The target is the putative polar-differentiation response regulator DivK from Cupriavidus necator.

Target sequence: MPRRRVLVVDDNADSADSMAELLGLLGHEARAAHGGQQALDLVAEFRPDCVLLDLEMPDMSGFEVLPVLRQACAPRAVQFLALTGRGTAEDQRRSELAGFHAHLTKPLAIEALSRALAAPAPYKER

Starting minibinder sequence: MTKEERKKEYIEYAKRLKEELGDNFDPRLDRLFNRLIDNYSDESDYILEMFLELLEKIAERKK

Modelled complex:
């Protein structure tokens, strides 16, 4: 499985830090950002190839953060993975239309996370 | 089941898995487990579940 450089964006610091550490145990390089602004501060230095972005952040939602981070990373192609407790077909279409490469619904199995990370440009088909 | 009851079940299950691994238990796994337990919340419990899944896979290889 290819090693990824993953930026985890979640305003819940304990969740972000724990997910980044879990990704490290899985063999990836990961950094945690505790919200959209911190993610913006980190992308130039860390240069992620993948962003795991929590959609349900109170100040700046993942939908608001996505276009800003994509612009900040341009012209690099960066994979954006949505992470959320919302998992209906409508929720998935919304994240796809917004430009997320995958929609990961909590609670999430390790296999689903690994599968999303193994496909650097996944298309949204089931 | 209450939040405290679920946390207790996770701790007991993790203890069982750690015993199965014995001296081969990676210290990084122990550090992450303690972080997840110390900061256990409804917002982060899915990460604890993912961690336990990882432990299960490691323990399966010891059978």
């Amino acid at each position: 499985m290819p090693r990824r450089r993953v930026l985890v964006v979640d305003d819940n610091a304990d969740s972000a830090d724990s997910m980044a550490e879990l990704l490290g145990l899985l063999g990836h390089e990961a950094r945690a950002a505790h919200g959209g602004q911190q993610a913006l501060d980190l992308v130039a230095e860390f240069r992620p190839d993948c962003v795991l972005l929590d959609l349900e952040m109170p100040d700046m939602s993942g939908f608001e953060v996505l276009p800003v981070l994509r612009q900040a990373c341009a012209p690099r192609a960066v994979q954006f993975l949505a992470l959320t407790g919302r998992g209906t077909a409508e929720d998935q279409r919304r994240s796809e239309l917004a430009g997320f490469h995958a929609h990961l619904t909590k609670p999430l199995a390790i296999e689903a996370l690994s599968r999303a990370l193994a496909a650097p440009a996944p298309y949204k088909e089931r | 089941m209450t939040k405290e009851e679920r946390k207790k079940e996770y701790i007991e299950y993790a203890k069982r898995l750690k015993e199965e691994l014995g001296d081969n238990f990676d210290p990084r796994l122990d550090r992450l487990f303690n972080r997840l337990i110390d900061n256990y919340s409804d917002e982060s419990d899915y990460i604890l579940e993912m961690f336990l899944e990882l432990l299960e896979k490691i323990a399966e290889r010891k059978k």

All structures and binding outcomes described here were computed, not measured.

The first variant put leucine in place of the binder's Glu49, which grazed the target's Pro107, and alanine in place of Leu54, which rested on the target's Leu25. Computed binding went down sharply, and the starting design remained the incumbent. Leu49 found no lasting partner, and Ala54 only brushed the target's Ile110. Lost hydrophobic cover over Leu25 was a plausible cause.

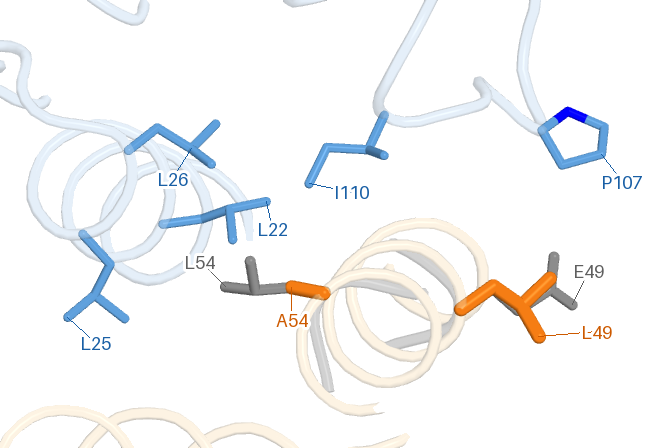
Alanine for Leu54 and leucine for Glu49 near the target's Leu25, Pro107 and Ile110, with old side chains gray, new ones orange and target residues blue. These views use one predicted model apiece and draw its polar contacts as dashes; a bond that most other predictions lack is treated as absent in the text.

Next, the binder's third helix took histidine in place of Ile47, leucine in place of Met50 and tyrosine in place of Glu53. Ile47 had lain against the target's Ser15, Ser18 and Met19, Met50 against Leu22, Leu108, Ile110 and Leu113, and Glu53 had hydrogen-bonded to the Ile110 backbone. The variant scored far below the incumbent. It could not be docked reliably, so no single substitution could be blamed.

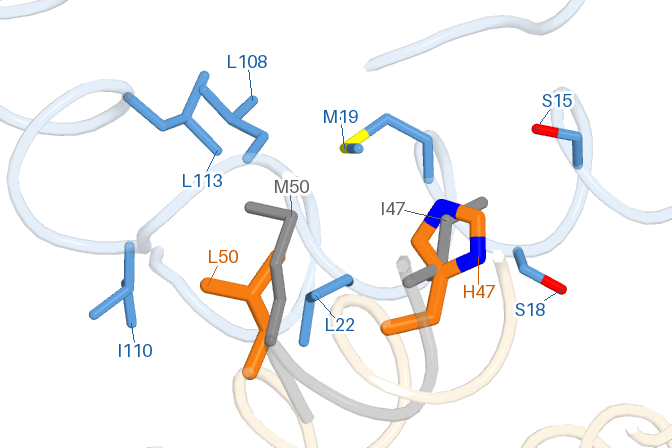
Leucine for Met50 and histidine for Ile47, with the target's Ser18, Met19, Leu22 and Leu108.

Lysine in place of Arg31, tryptophan in place of Tyr46 and phenylalanine in place of Glu53 came together. Arg31 had formed a salt bridge with the target's Glu21, Tyr46 had touched its Met19, Lys106 and Pro107, and Glu53 had bonded to Ile110. Predicted binding was much weaker, with no trustworthy arrangement of the chains. The larger rings may have been hard to accommodate, and phenylalanine offers no side-chain hydrogen bond.

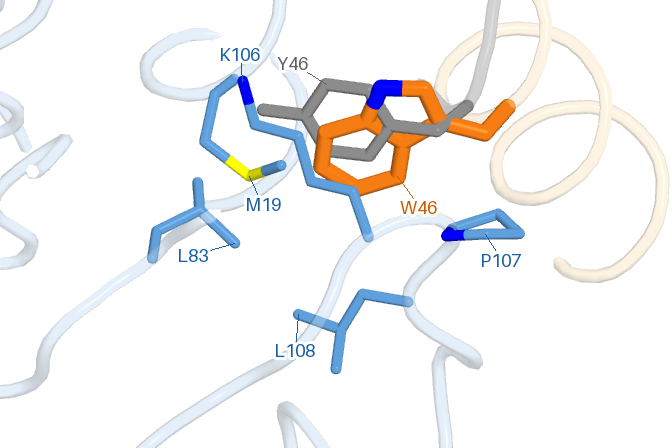
Tryptophan for Tyr46, with the target's Met19, Lys106 and Pro107.

Another variant put histidine in place of Arg31 and glutamine in place of Glu53, the partners of the target's Glu21 and Ile110. The pair was predicted to stabilize the complex and was carried forward. His31 hydrogen-bonded to Glu21 and lay against it, while Gln53 kept the Ile110 backbone bond. The binder's Tyr46 also reached the target's Leu108, and Leu54 its Leu26. A neutral amide may have suited that backbone, near the target's acidic Glu111, better than a carboxylate.

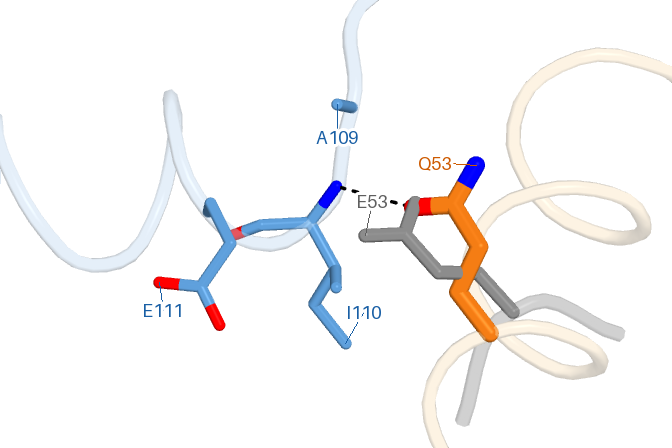
Glutamine for Glu53, with the target's Ala109, Ile110 and Glu111.

Tyrosine then went in place of Leu29, which touched the target's Leu25, and glutamine in place of Tyr46, which spanned its Met19 and Lys106 to Leu108. Computed binding dropped steeply. Tyr29 still met Leu25. Gln46 kept Lys106 and Pro107 and bonded to the Leu108 backbone, but lost Met19, suggesting that a polar bond was poor compensation for the ring's broad surface.

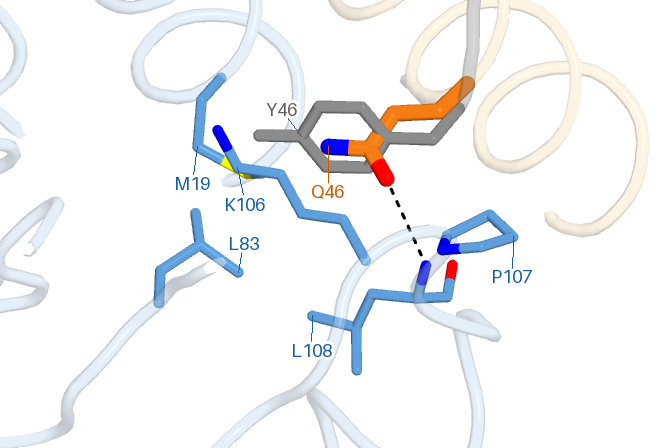
Glutamine for Tyr46, with the target's Met19, Lys106, Pro107 and Leu108.

The binder's Leu32 sat among the target's Ser18, Glu21, Leu22 and Leu25, and Gln53 held the Ile110 backbone. With tyrosine in place of Leu32 and asparagine in place of Gln53, the design scored far below the incumbent. Tyr32 bonded to the Ser18 backbone, but the binder's His31 lost Glu21 and its Arg35 lost the target's Asp17, as though the ring had displaced its neighbors. Asn53, apparently too short, gave up the Ile110 bond.

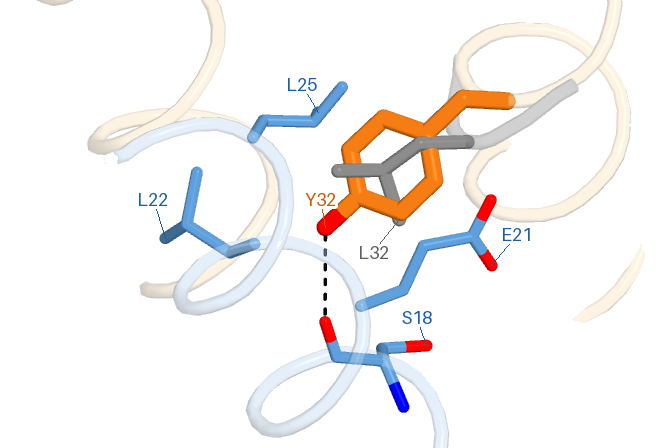
Tyrosine for Leu32, with the target's Ser18, Glu21, Leu22 and Leu25.

Glutamine in place of Tyr46 was next paired with leucine in place of Met50. Both old residues had touched the target's Met19 and Leu108, among other partners. The combination was predicted to destabilize the complex greatly and gave no dependable binding mode. This second setback with Gln46 cast suspicion on losing the ring, without isolating it.

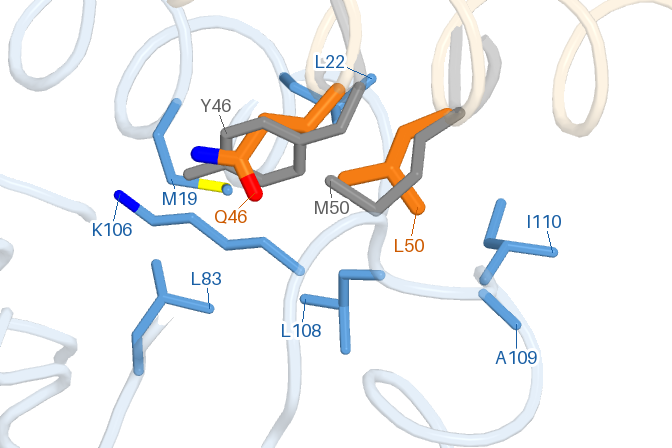
Leucine for Met50 and glutamine for Tyr46, with the target's Met19, Leu22, Lys106 and Leu108.

Threonine went in place of Ser44, which skimmed the target's Ser15, and glutamate in place of Lys57, which formed a salt bridge with its Glu111. Computed binding went up, making this the incumbent. Thr44 settled against the target's Asp14 and Ser15, probably helped by its extra methyl group. Glu57 brought a like charge close to Glu111, so its contacts did not explain the gain.

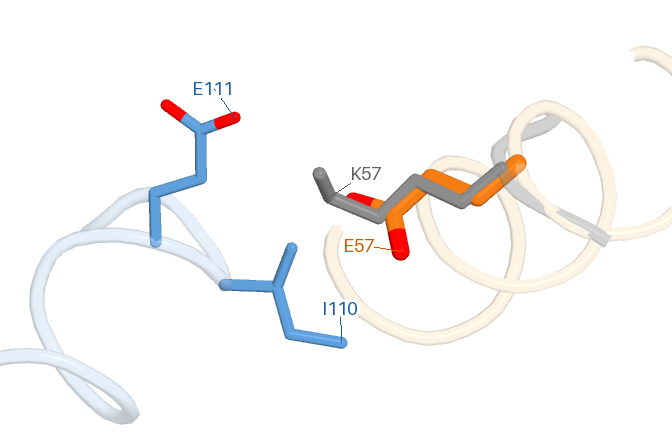
Glutamate for Lys57, with the target's Ile110 and Glu111.

The following variant had methionine in place of Leu29, beside the target's Leu25, and valine in place of Ile47, over its Ser15, Ser18 and Met19. Predicted binding was stronger, and both were kept. Met29 held Leu25, while Val47 exchanged Ser15 for Leu22. The binder's Tyr46 gained a hydrogen bond to Ser15, and its Phe51 reached Leu22. The smaller valine may have let the helix seat more closely.

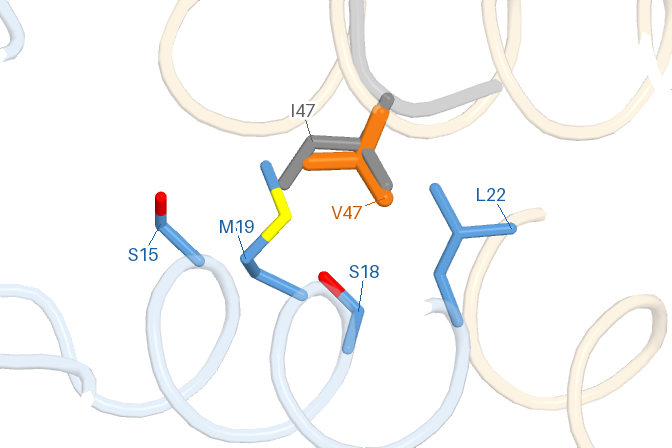
Valine for Ile47, with the target's Ser15, Ser18, Met19 and Leu22.

Tyrosine was put in place of Arg28, which touched the target's Leu25 and bonded to its Gly24 backbone, and glutamine in place of Met50, which lay in the target's hydrophobic patch between Met19 and Leu113. The variant scored far below the incumbent. Tyr28 bonded to the target's Glu21 backbone instead, and the binder's His31 lost Glu21. Gln50 bonded to the Leu108 backbone but left Met19 and Leu113. Burying an amide in that patch was probably costly.

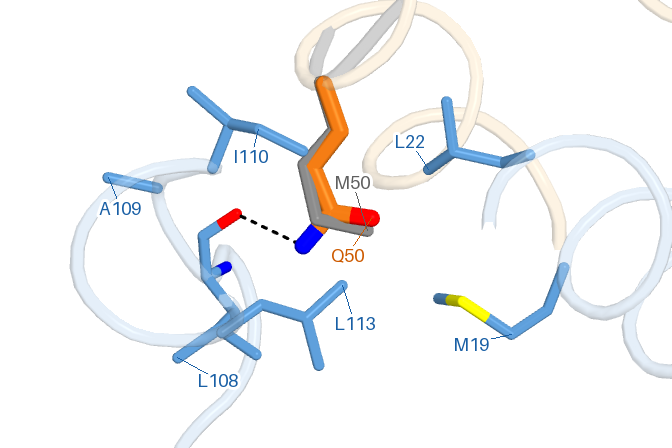
Glutamine for Met50, with the target's Met19, Leu22, Leu108, Ile110 and Leu113.

Then came lysine in place of Leu32, valine in place of Glu43 and leucine in place of Val47. Glu43, in a binder loop, had touched the target's Asn12, while Leu32 and Val47 both met its Ser18 and Leu22. Predicted binding was far weaker, and the binder's position was uncertain. A charge against the target's leucines was one likely liability.

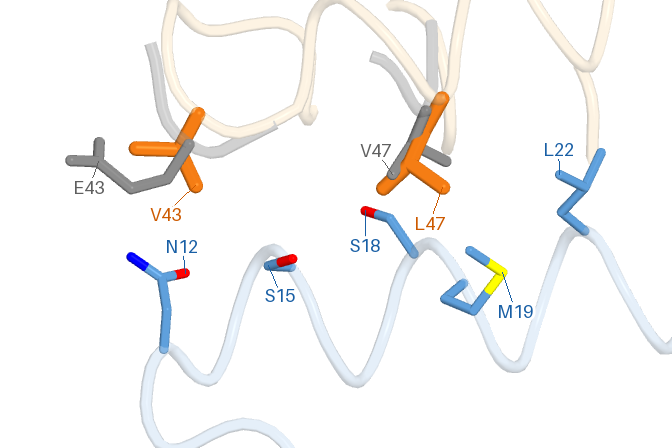
Leucine for Val47 and valine for Glu43, with the target's Asn12, Ser18, Met19 and Leu22.

Tyrosine in place of Arg28, partner of the target's Gly24 and Leu25, was also combined with tyrosine in place of Asn39, which touched its Asp14. Computed binding fell a long way. Tyr39 merely kept Asp14. Tyr28 again bonded to the Glu21 backbone, and the binder's His31 and Leu32 lost contacts with Glu21, suggesting that this ring disturbed the arrangement there.

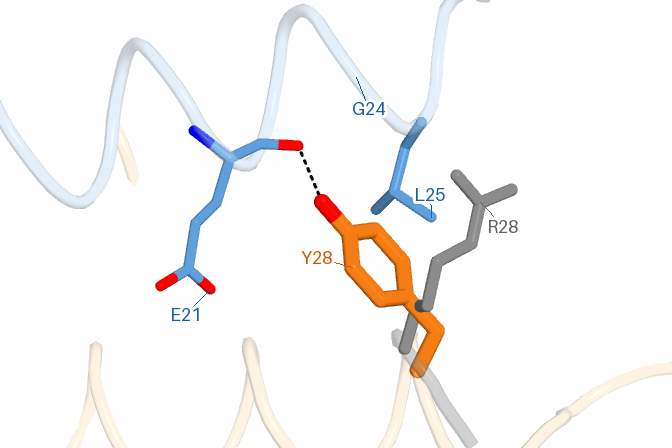
Tyrosine for Arg28, with the target's Glu21, Gly24 and Leu25.

The binder's Arg35 formed salt bridges with the target's Asp17 and Glu21, Glu43 touched Asn12, and Val47 covered Ser18, Met19 and Leu22. Lysine in place of Arg35, tryptophan in place of Glu43 and threonine in place of Val47 were together predicted to destabilize the complex severely. No credible docking emerged. Lysine may have bridged the acids less well, or threonine's hydroxyl may have sat poorly on a hydrophobic surface.

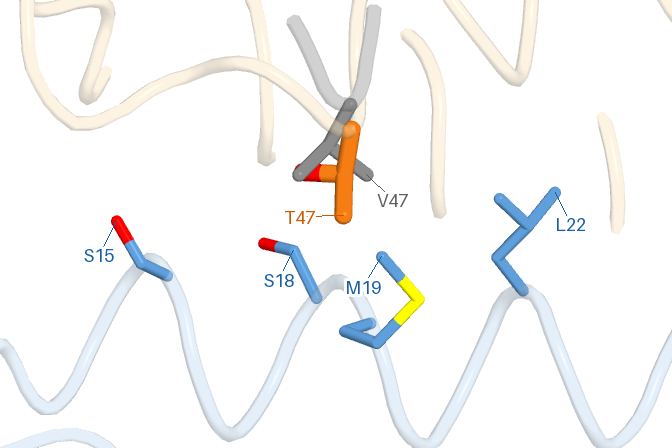
Threonine for Val47, with the target's Ser18, Met19 and Leu22.

Tryptophan went in place of Met29, on the target's Leu25, and valine in place of Met50, in the hydrophobic patch. This variant scored below the incumbent. Trp29 kept Leu25, and Val50 kept Leu22, Leu108 and Ile110 but not Met19 or Leu113. The binder's Arg28, Arg35 and Asn39 all lost contacts, perhaps because the changed bulk shifted their helix.

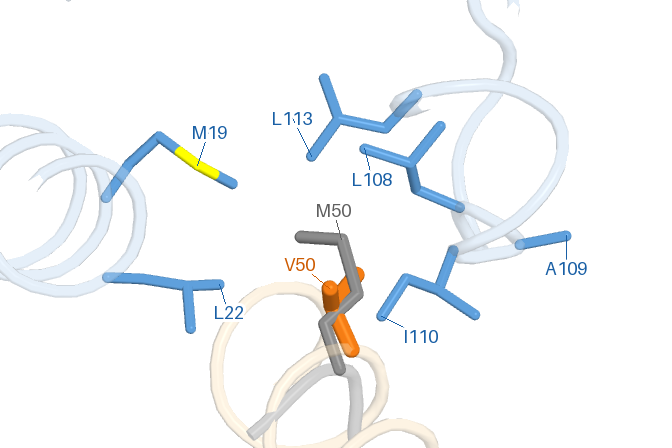
Valine for Met50, with the target's Met19, Leu22, Leu108, Ile110 and Leu113.

Phenylalanine in place of Leu36, which touched the target's Ser18, was accompanied by valine in place of Glu43, next to its Asn12. Predicted binding was much weaker. Both new residues kept those partners, but the binder's Arg35 switched from Asp17 to Asp14 on the target, Asn39 lost Asp14, and Arg28 lost Leu25. The ring may have nudged the second helix out of position.

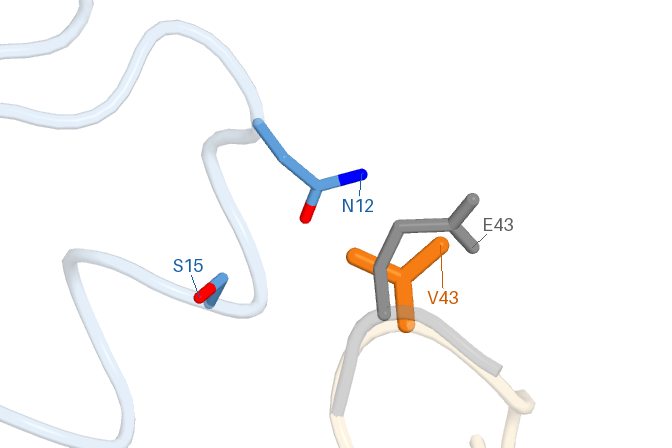
Valine for Glu43, with the target's Asn12 and Ser15.

Lysine was put in place of Arg28, which met the target's Gly24 and Leu25, and arginine in place of Asn39, beside its Asp14. Computed binding was essentially unchanged, and the incumbent stayed. Lys28 only grazed the target's Glu21 and Leu25, whereas Arg39 made a salt bridge with Asp14. The effects may have cancelled, or both may have been small.

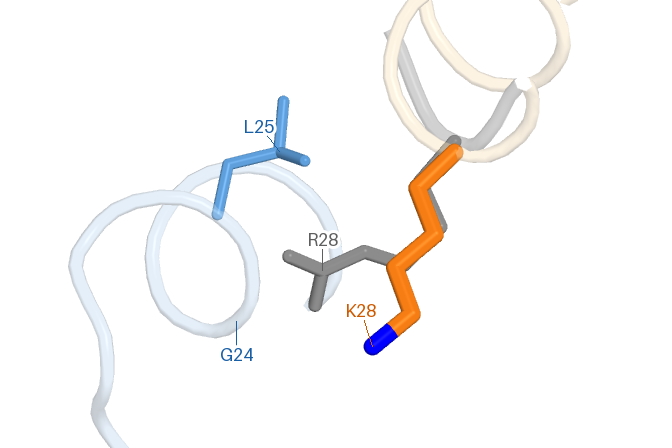
Lysine for Arg28, with the target's Gly24 and Leu25.

Another variant combined arginine in place of Tyr13, which had no persistent target contact, leucine in place of Met50, in the hydrophobic patch, and phenylalanine in place of Leu54, on the target's Leu25 and Leu26. It was predicted to stabilize the complex and became the incumbent. Arg13 stayed clear of the target, and Leu50 kept Leu22, Leu108 and Ile110 while losing Met19 and Leu113. Phe54 extended its reach to Leu22, the likeliest source of the gain, though this was not tested alone. Evidently leucine could be tolerated at position 50.

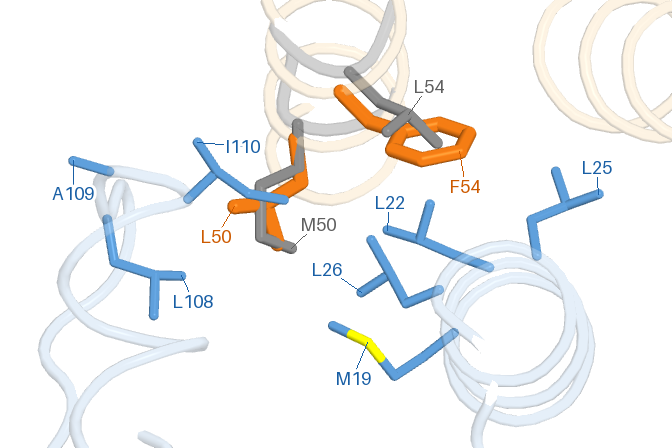
Leucine for Met50 and phenylalanine for Leu54, with the target's Leu22, Leu25, Leu26, Leu108 and Ile110.

Aspartate went in place of Thr44, which touched the target's Asp14 and Ser15, and alanine in place of Phe51, which covered its Leu22 and Leu25. Computed binding went down sharply. Asp44 hydrogen-bonded to the target's Asn12 and Ser15, but the binder's Tyr46 lost its Ser15 bond, and Ala51 scarcely reached Leu22. A hydrophobic gap, or an added charge near Asp14, could have been responsible.

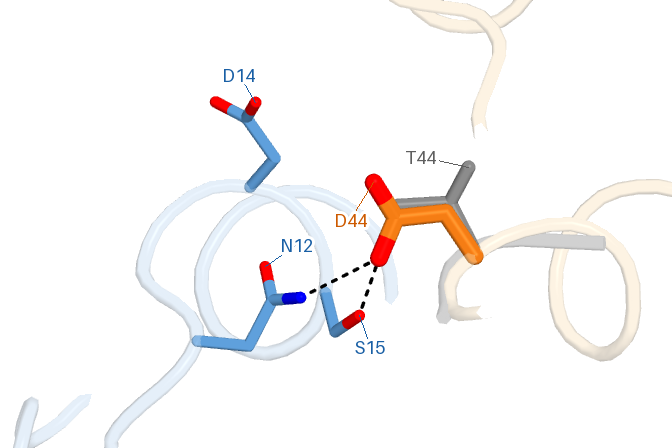
Aspartate for Thr44, with the target's Asn12, Asp14 and Ser15.

The best design carried Arg13, Met29, His31, Thr44, Val47, Leu50, Gln53, Phe54 and Glu57. It scored far above the start, with a confidently predicted interface.

Final sequence: MTKEERKKEYIERAKRLKEELGDNFDPRMDHLFNRLIDNYSDETDYVLELFLQFLEEIAERKK

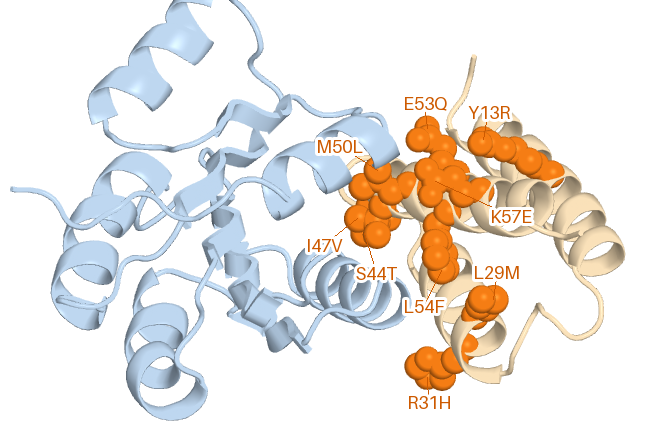
The final complex, with the target pale blue, the binder pale orange and side chains that differ from the start as orange spheres.

Although substitutions were never tested singly, the predictions favored a binder whose second and third helices covered the target's hydrophobic surface from Met19, Leu22, Leu25 and Leu26 across to Leu108 and Ile110. That meant leucine at binder positions 32 and 36, methionine or leucine at 29 and 50, a compact, branched valine at 47, and phenylalanine at 51 and 54. Tyr46 supplied a broad ring for the target's Met19 and its Lys106 to Leu108 loop, along with a hydrogen bond to Ser15.

Around this core, the predictions favored His31 and Arg35 facing the target's Glu21, Thr44 against its Asp14 and Ser15, and a neutral Gln53 long enough to reach the Ile110 backbone. A salt bridge from position 57 appeared dispensable. They argued against polar or charged side chains at 32, 47 and 50, alanine at 51 or 54, replacing Tyr46 or Glu43, and new aromatic bulk at 28, 29, 32, 36 or 53. New hydrogen bonds did not rescue predicted binding when hydrophobic cover was lost.